Side-chain swaps in an antibody Fv designed against Enterobacter agglomerans FliT

Target, flagellar protein FliT (possibly one domain of it): MPHNALLQTEDLLASSTELLAFATAEDWVNFGELMPQYMLRLQALCNVCFALNDPDAQAQIKPVMLRLQAQHDAVISHTRNRLDQLSYAVTSLQKSRNTARAYSDF

Starting Fv: VH: QVQLVQSGAEVKKPGSSVKVSCKASGDSFDSLAISWVRQAPGQGLEWMGGIILVYDETNYAPKFQDTVTITADKSTNTVYMEMRSLRSEDTAVYYCASGKRSTNRHKGLDPWGQGTLVTVSS VL: QSALTQPASVSGSPGQSITISCTGTSSDVGRSLSVSWYQQHPGKAPKLMIFDVSKRPSGVSNRFSGSKSGNTASLTISGLQVEDEADYYCSSPARGFRGLVFGGGTKLTVL

Here is the predicted structure of the unmutated complex.
């Protein structure tokens, strides 16, 4: 049981590293293709971890889970930055459309 | 270190099926991803599909999705590839090979099984 | 049909260097992703020579090197030896990270 949780945690560390590389390179196509798989597997890991009742197994997994949490937080930060960029672009497009409407009402 | 040993050569008639085995020796069967790759006589390598054992997740190339089934038996550390509705053009050497996920940081396929010749003829 | 294009054959003399190219088409994922190279002698299983564009597995000679520029990966074999005569395949992850594709293969002849 803890062996599989450790294997899944290492896989997610690798995936989050790739997500961070894609986000840093602004490669949102590859980021978007990898993100759904990453999220599904993260949920699977959470389910495996919640099923552990063994304190020794929990102690073995805790340090790798803390590393994964740090990587996941970085993925979230990049995602929020992307959402902010898109939100700014939408606002700018709406300002341009409102200006065009004002001129057409003349 | 992992070694992959495949089942022996098979001769089949068109329309039948074949099930090739790939036994992994060594530690950590659950850490493996096993790919199946075929090579027709005089032709190149063709990825058919694979299984990621920790997730029990299979993926297939579109060409094989309707005719190939990959399964695993964790009690015997063995992965199976079954191909149905065989045709003469399915005559090939079928390899299993070990790797991790197919991602930008993939380690490639290492090791490979010895190959299993499947001959399909009337 | 390979999504990765390799030359059908290349040749060189012992002691020379040769380069085998592997080019992705506009629709494949190989140009931005990891590339692996395999050597195959007749009647044998393929052997991994290069992974992750430029890394060598333990036991592979440093005469084999890999690189990537844009949509083209290259395998370079320096100091050619007769036993390097084999078929060489490149491989990369498929679109959507759900499998692999192989190049069509390159026959290396050592004259």
């Amino acid at each position: 049981m803890p062996h599989n949780a450790l294997l899944q945690t290492e896989d997610l560390l690798a995936s989050s590293t790739e997500l961070l590389a894609f986000a840093t390179a602004e490669d949102w196509v590859n980021f978007g293709e990898l993100m759904p798989q990453y999220m599904l597997r993260l949920q699977a890991l959470c389910n495996v971890c919640f099923a552990l009742n063994d304190p020794d197994a929990q102690a073995q997994i805790k340090p790798v889970m803390l590393r994964l949490q740090a990587q996941h937080d970085a993925v979230i930060s990049h995602t929020r930055n992307r959402l902010d960029q898109l939100s700014y672009a939408v606002t700018s497009l709406q300002k341009s459309r409102n200006t065009a409407r004002a001129y057409s009402d003349f | 270190q992992v070694q992959l040993v495949q089942s022996g050569a098979e001769v089949k008639k068109p329309g039948s099926s074949v099930k090739v085995s790939c036994k992994a020796s060594g530690d950590s069967f659950d850490s493996l991803a096993i790919s199946w790759v075929r090579q027709a006589p005089g032709q190149g390598l063709e990825w058919m599909g694979g299984i990621i054992l920790v997730y029990d997740e299979t993926n297939y190339a579109p060409k094989f999705q309707d005719t190939v089934t990959i399964t695993a038996d964790k009690s015997t550390n063995t992965v199976y590839m079954e191909m149905r509705s065989l045709r003469s053009e399915d005559t090939a050497v079928y390899y299993c090979a070990s790797g991790k996920r197919s991602t930008n940081r993939h380690k490639g396929l290492d090791p490979w099984g010895q190959g299993t010749l499947v001959t399909v003829s009337s | 049909q390979s999504a990765l294009t390799q030359p059908a054959s290349v040749s060189g003399s012992p002691g020379q260097s040769i380069t085998i190219s592997c080019t992705g088409t506009s629709s494949d994922v190989g140009r931005s992703l990891s590339v692996s190279w395999y050597q195959q002698h007749p009647g044998k299983a393929p052997k991994l020579m290069i992974f992750d564009v430029s890394k060598r597995p333990s036991g592979v000679s440093n005469r084999f090197s890999g690189s990537k520029s844009g949509n083209t990966a290259s395998l370079t074999i320096s100091g050619l030896q007769v036993e390097d005569e084999a078929d060489y395949y490149c491989s990369s992850p498929a679109r959507g990270f759900r499998g692999l594709v192989f190049g069509g293969g390159t026959k290396l002849t050592v004259l």

Binder residues carry the prefix H: (heavy chain) or L: (light chain), and residues without a prefix belong to the target. Numbering is sequential along each chain shown. All structures and binding outcomes described here were computed, not measured.

The site was a mostly helical surface of FliT. In the starting model, H:S31 lay against L7, and H:V54 against N4, L7 and Q8. H:Y55 packed against Q8, D11 and R41 and hydrogen-bonded to D11, while H:E57 formed a salt bridge with R41. H:T103 and H:R105 of CDR-H3 both engaged E18. In CDR-L3, the H:R105-distal residue L:F97 rested on F22, N30 and E33, and L:G96 made a backbone hydrogen bond to E33.

Mutant 1. Swapping D to T at position H:30, R to K at H:101 and F to Y at L:97 was predicted to be damaging. H:D30 had only grazed N4 and L7, and H:R101 had grazed D11, so L:F97 was the only substantial contact altered. The mutant could not be placed reliably, which left the cause open. The starting design was kept.

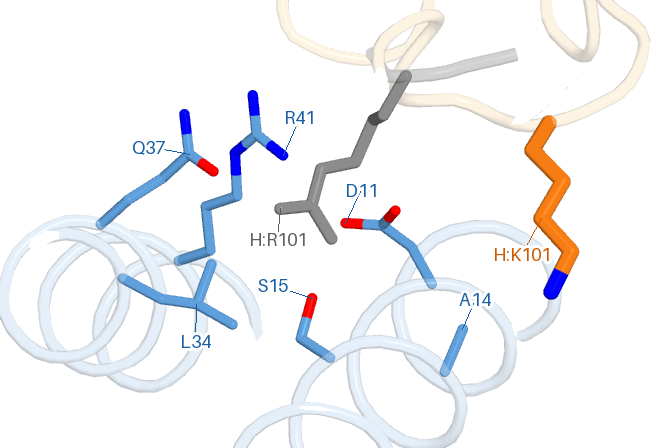
R to K at H:101, overlaid on the earlier pose, with the old side chain in gray, the new one in orange and target residues D11, A14, S15, L34, Q37 and R41 in blue. Dashes in these pictures mark polar contacts in a single prediction; the description keeps to bonds found in a majority of the models.

Mutant 2. With I to K at position H:52 and F to Y at L:97, computed binding went down. The isoleucine had brushed R41, whereas the lysine formed a salt bridge with D11 but brought its positive charge near R41, perhaps cancelling the benefit. The pose shifted, and L:Y97 kept none of the phenylalanine's packing. L:R98 settled against Q37, but H:V54 left N4 and L:G96 lost its bond to E33.

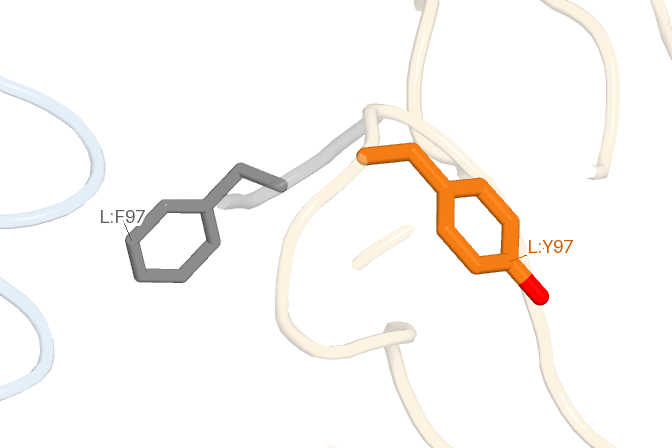
F to Y at L:97, with the old binder overlaid on the new pose and no target residue near enough to draw.

Mutant 3. Y to N at position H:55, together with R to K at H:101, was predicted to be severely damaging. No dependable pose emerged. Asparagine is too small to cover Q8, D11 and R41 as the tyrosine ring had, which seemed a likelier cause than the conservative swap at H:101, although the two were not separated.

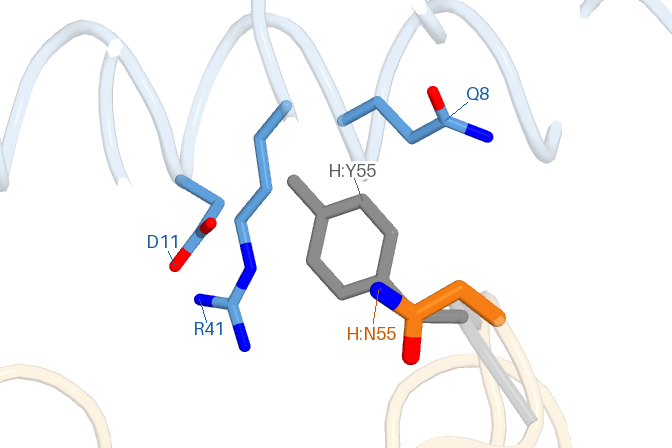
Y to N at H:55, overlaid on the earlier pose beside Q8, D11 and R41.

Mutant 4. The swaps R to K at position H:105 and R to Y at L:98 lowered computed binding. H:R105 had lain against E18 and made a backbone hydrogen bond to it, while L:R98 had scarcely reached Q37. The mutant's placement was uncertain, so its contacts offered no explanation.

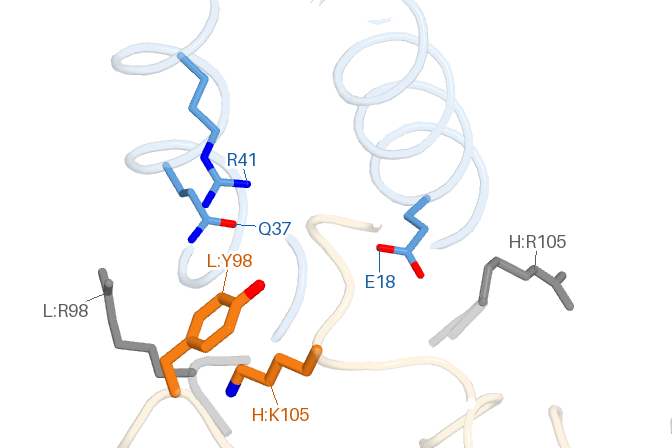
R to K at H:105 and R to Y at L:98, overlaid on the earlier pose with E18, Q37 and R41.

Mutant 5. When Y to F at position H:55 was combined with E to L at H:57 and T to L at H:103, computed binding fell steeply. No reliable pose was found. The swaps removed the groups that had bonded to D11, R41 and E18, respectively. Facing these charged residues with nonpolar side chains all at once probably cost too much.

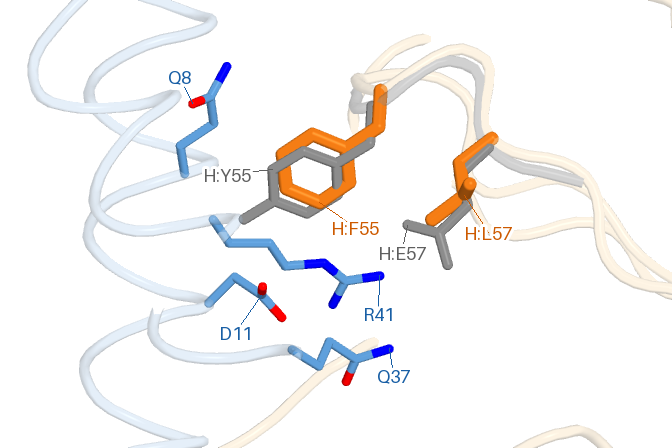
Y to F at H:55 and E to L at H:57, overlaid on the earlier pose with Q8, D11, Q37 and R41.

Mutant 6. Y to F at position H:55 with N to I at H:104 was predicted to be tolerated. H:F55 lost the hydrogen bond to D11 but kept the ring's packing and also reached A44. H:I104 lay against E18 and L34, where asparagine had only skimmed E18 and F22. New bonds linked H:V54 to Q8, H:R105 to E18 and L:F97 to Q37. The ring at H:55 thus appeared to matter more than its hydroxyl, though these gains may have masked a loss. The swaps were not kept.

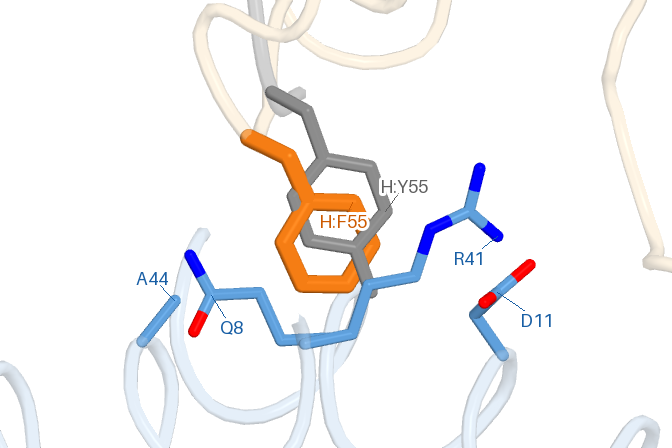
Y to F at H:55 among Q8, D11, R41 and A44.

Mutant 7. S to G at position H:31 and Y to R at H:55 sent computed binding sharply down. The model gave no trustworthy pose. Glycine removed the side chain that had met L7, and arginine replaced the aromatic ring with a positive charge that R41 may have repelled.

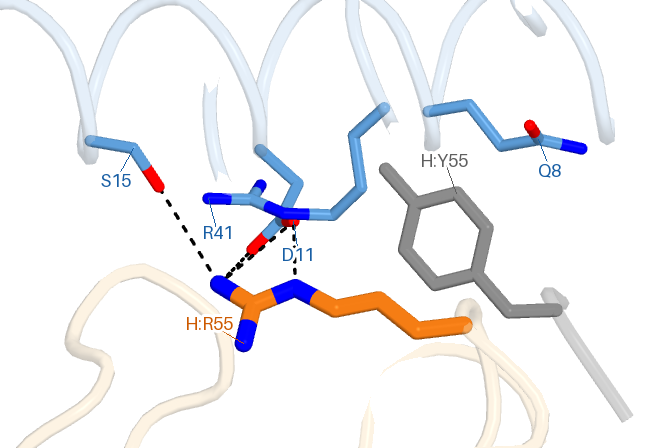
Y to R at H:55 with Q8, D11, S15 and R41.

Mutant 8. Swapping S to P at position H:31, R to T at H:105 and F to N at L:97 left computed binding about level. H:P31 hardly met L7, H:T105 let go of E18, and L:N97 only brushed E33 and Q37. H:V54 also left N4. New packing of H:D30 on L7 and a hydrogen bond from H:S102 to D11 may have compensated. The starting Fv remained the best design so far.

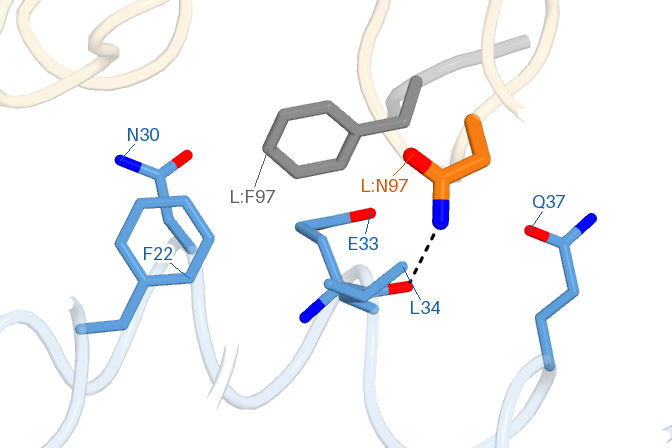
F to N at L:97 with F22, N30, E33, L34 and Q37.

Mutant 9. V to I at position H:54 with T to G at H:103 was predicted to be advantageous. In a shifted pose, H:I54 made backbone hydrogen bonds to N4 and Q8 and packed against L7 and D11. H:G103 gave up the threonine's bond to E18 and lay loosely near D11, A14, S15 and E18. The light chain lost its bond to E33 and its packing on F22. Glycine may have let the heavy chain settle differently, but neither swap was tested alone. Both were carried forward.

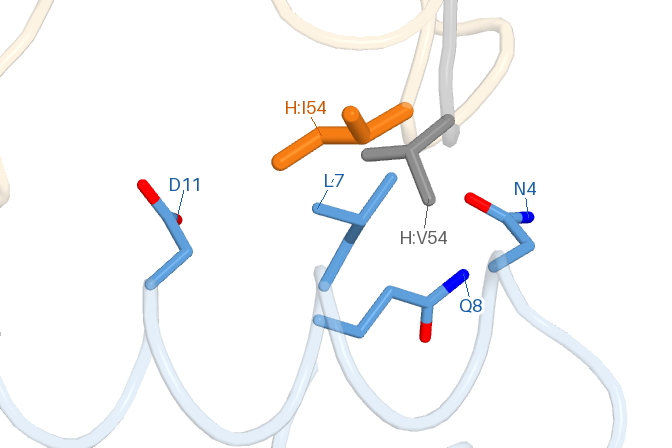
V to I at H:54 with N4, L7, Q8 and D11.

Mutant 10. F to W at position L:97 and R to L at L:98 were predicted to be tolerated, with no clear gain. L:F97 had no lasting contact in the best design so far, whereas tryptophan covered F22, N30 and E33 and hydrogen-bonded to E33. L:L98 lost a faint contact with Q37. L:G96 regained E33, and H:N104 engaged Q37 and R41. Why these additions did not help was unclear, and the swaps were not kept.

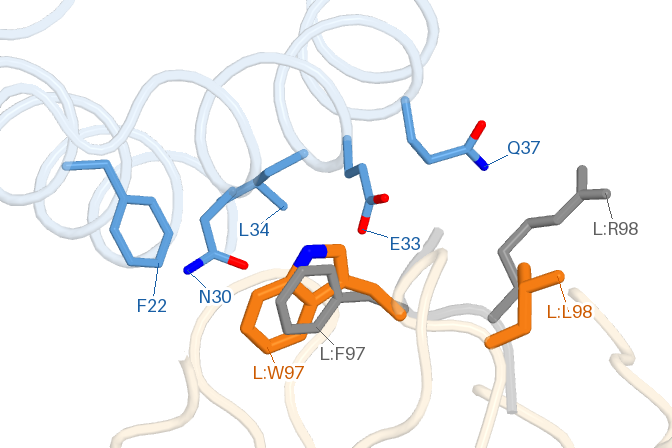
F to W at L:97 and R to L at L:98 with F22, N30, E33, L34 and Q37.

Mutant 11. With I to V at position H:54, S to I at H:102 and R to Y at H:105, computed binding went up. The pose shifted again. Serine had only skimmed A14 and E18, but H:I102 packed against L7, E10 and D11, plausibly matching the leucine and the carbon stems of the two acids. H:Y105 did not hold E18 as the arginine had. Instead, H:R101 formed a salt bridge with E18 and lay on A14, while H:G103 made a backbone hydrogen bond to R41. The restored H:V54 kept a backbone bond to N4 and rested on L7 and Q8. All three swaps passed into the best design so far, their separate contributions unresolved.

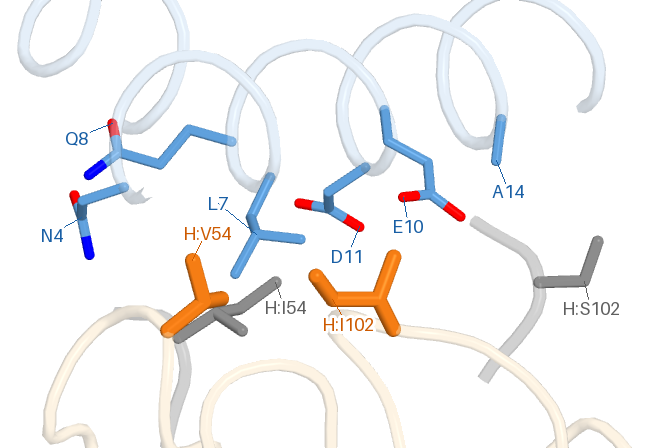
I to V at H:54 and S to I at H:102 with N4, L7, Q8, E10, D11 and A14.

Mutant 12. S to T at position H:28 and G to S at H:103 were predicted to be damaging. H:T28 made firmer contact with the target's H3, and H:S103 exchanged the backbone bond to R41 for a hydrogen bond to D11. However, H:R101 lost its salt bridge with E18 and H:I102 left E10, suggesting that a side chain at H:103 disturbed its neighbors.

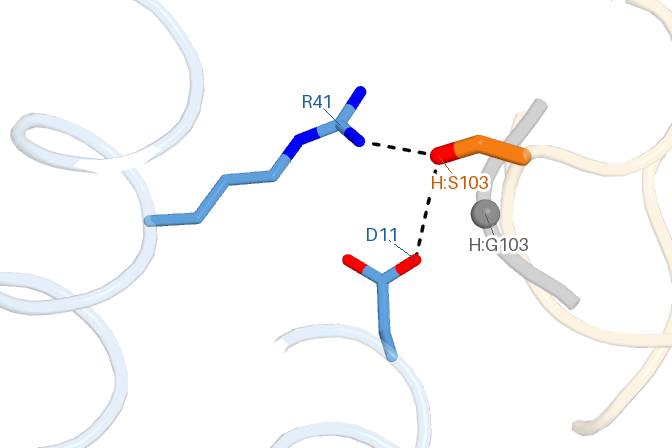
G to S at H:103 with D11 and R41.

Mutant 13. After swaps of V to I at position H:54, G to T at H:103 and F to R at L:97, computed binding dropped greatly. H:I54 packed on N4, L7 and Q8 without the backbone bond to N4. H:T103 bonded to both D11 and R41, yet H:R101 again lost its bridge to E18 and H:I102 again left E10. L:R97 stayed on F22 and L34 but lost E33 and Q37. The repeated CDR-H3 losses pointed to H:103, and the other swaps may have deepened the fall.

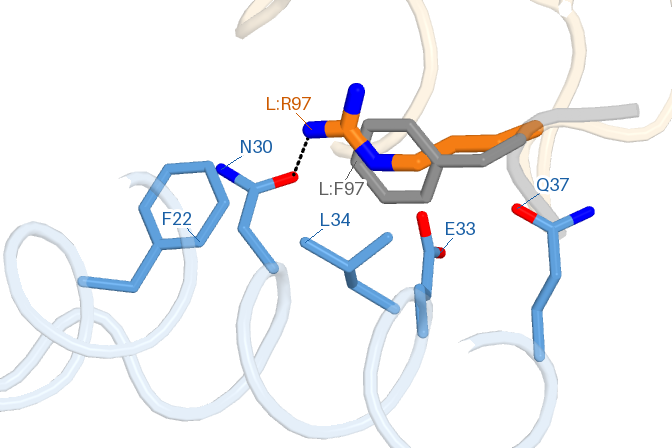
F to R at L:97 with F22, N30, E33, L34 and Q37.

Mutant 14. Y to G at position H:55 with L to F at L:33 was predicted to be highly damaging. No pose could be assigned with confidence. L:L33 had been only marginally in contact with D27 and N30, so removing the ring from Q8, D11 and R41 was the more plausible cause.

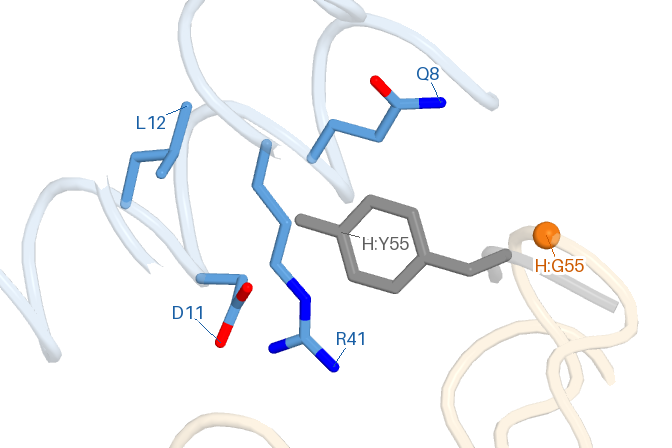
Y to G at H:55, overlaid on the earlier pose with Q8, D11, L12 and R41.

Mutant 15. N to S at position H:104 and H to N at H:106 left computed binding essentially unchanged. Neither residue at H:104 held the target, and H:N106 lost only a glancing contact with E18, consistent with both positions being peripheral in this pose. The swaps were not kept.

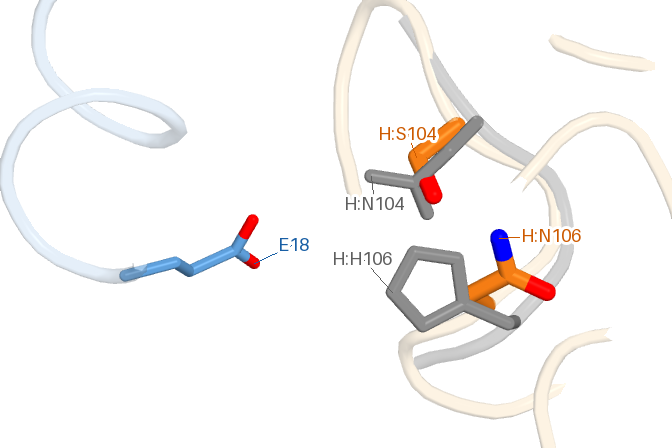
H to N at H:106 and N to S at H:104 with E18.

Mutant 16. I to S at position H:102 and F to G at L:97 brought computed binding down. Serine traded the packing on L7, E10 and D11 for a hydrogen bond to E18. Glycine gave up the contacts with F22, E33, L34 and Q37. As the pose shifted, H:R101 lost A14 and E18, and H:G103 lost R41. The result fitted a role for H:I102 in seating the loop, though the missing ring could also have contributed.

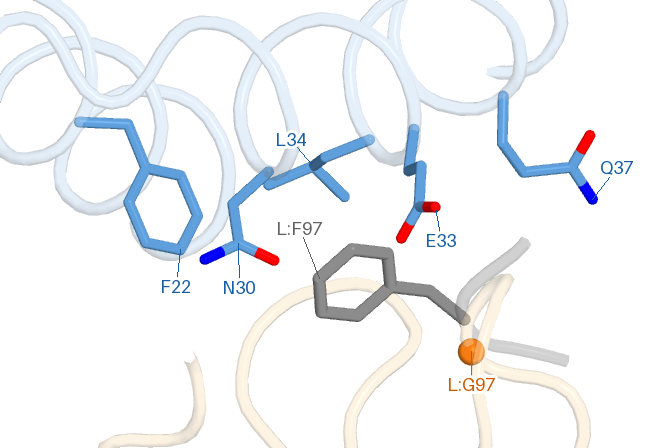
F to G at L:97 with F22, N30, E33, L34 and Q37.

Mutant 17. S to I at position H:31 and G to H at L:96 were predicted to be strongly damaging. H:I31 met L7 as serine had, but H:I102 lost L7 and E10, perhaps crowded out by the larger residue. L:H96 lacked the glycine's backbone bond to E33, and L:F97 came away from F22. Either increase in bulk could have been responsible.

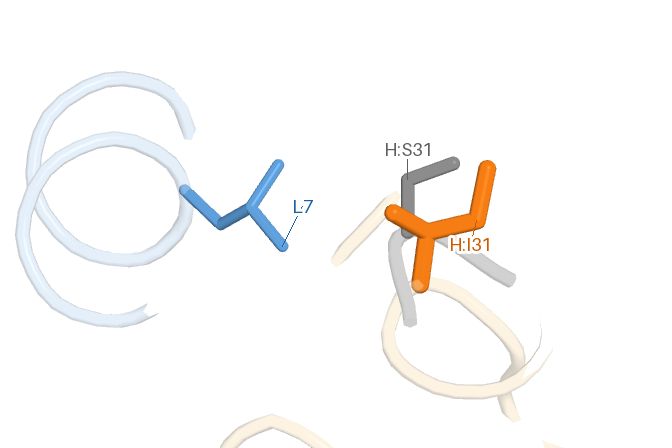
S to I at H:31 with L7.

The best design overall was mutant 11: VH: QVQLVQSGAEVKKPGSSVKVSCKASGDSFDSLAISWVRQAPGQGLEWMGGIILVYDETNYAPKFQDTVTITADKSTNTVYMEMRSLRSEDTAVYYCASGKRIGNYHKGLDPWGQGTLVTVSS VL: QSALTQPASVSGSPGQSITISCTGTSSDVGRSLSVSWYQQHPGKAPKLMIFDVSKRPSGVSNRFSGSKSGNTASLTISGLQVEDEADYYCSSPARGFRGLVFGGGTKLTVL

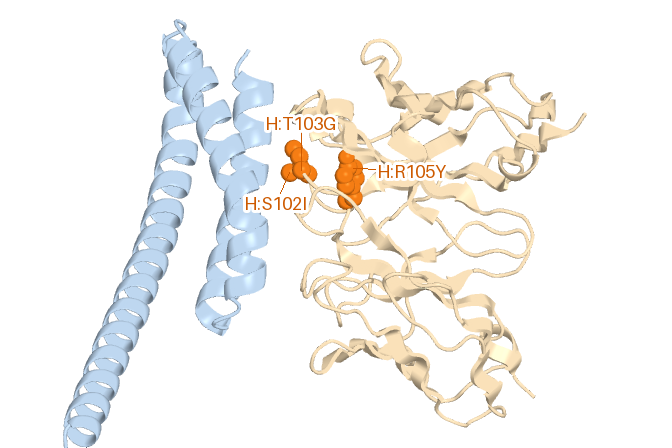
The whole final complex, with the target in pale blue, the binder in pale orange and side chains that differ from the start as orange spheres.

This design differed from the start by S to I at position H:102, T to G at H:103 and R to Y at H:105, since H:54 had returned to valine. Its predicted binding was far better than that of the starting Fv, and its interface was modelled with moderate confidence.

The predictions favored a binder that packed along L7, Q8, E10 and D11 and paired the surrounding charges. The packing came from an aromatic ring at H:55, a branched nonpolar residue at H:54 and isoleucine at H:102. The charge pairs were H:E57 with R41, H:R101 with D11 and E18, H:K107 with E18, and L:R95 with E33. Glycine was favored at H:103 and L:96, where the backbone bonded to R41 and E33, respectively. L:F97 covered F22, E33 and L34, although mutants carrying asparagine or tryptophan there were tolerated in earlier designs.

Because every mutant combined swaps, these preferences remained inferences. With that limit, the predictions argued against removing the ring at H:55, placing a positive charge beside R41, stripping several polar contacts together, or adding bulk at H:31, H:103 or L:96. A new contact was no assurance of better computed binding, particularly when neighboring residues lost theirs.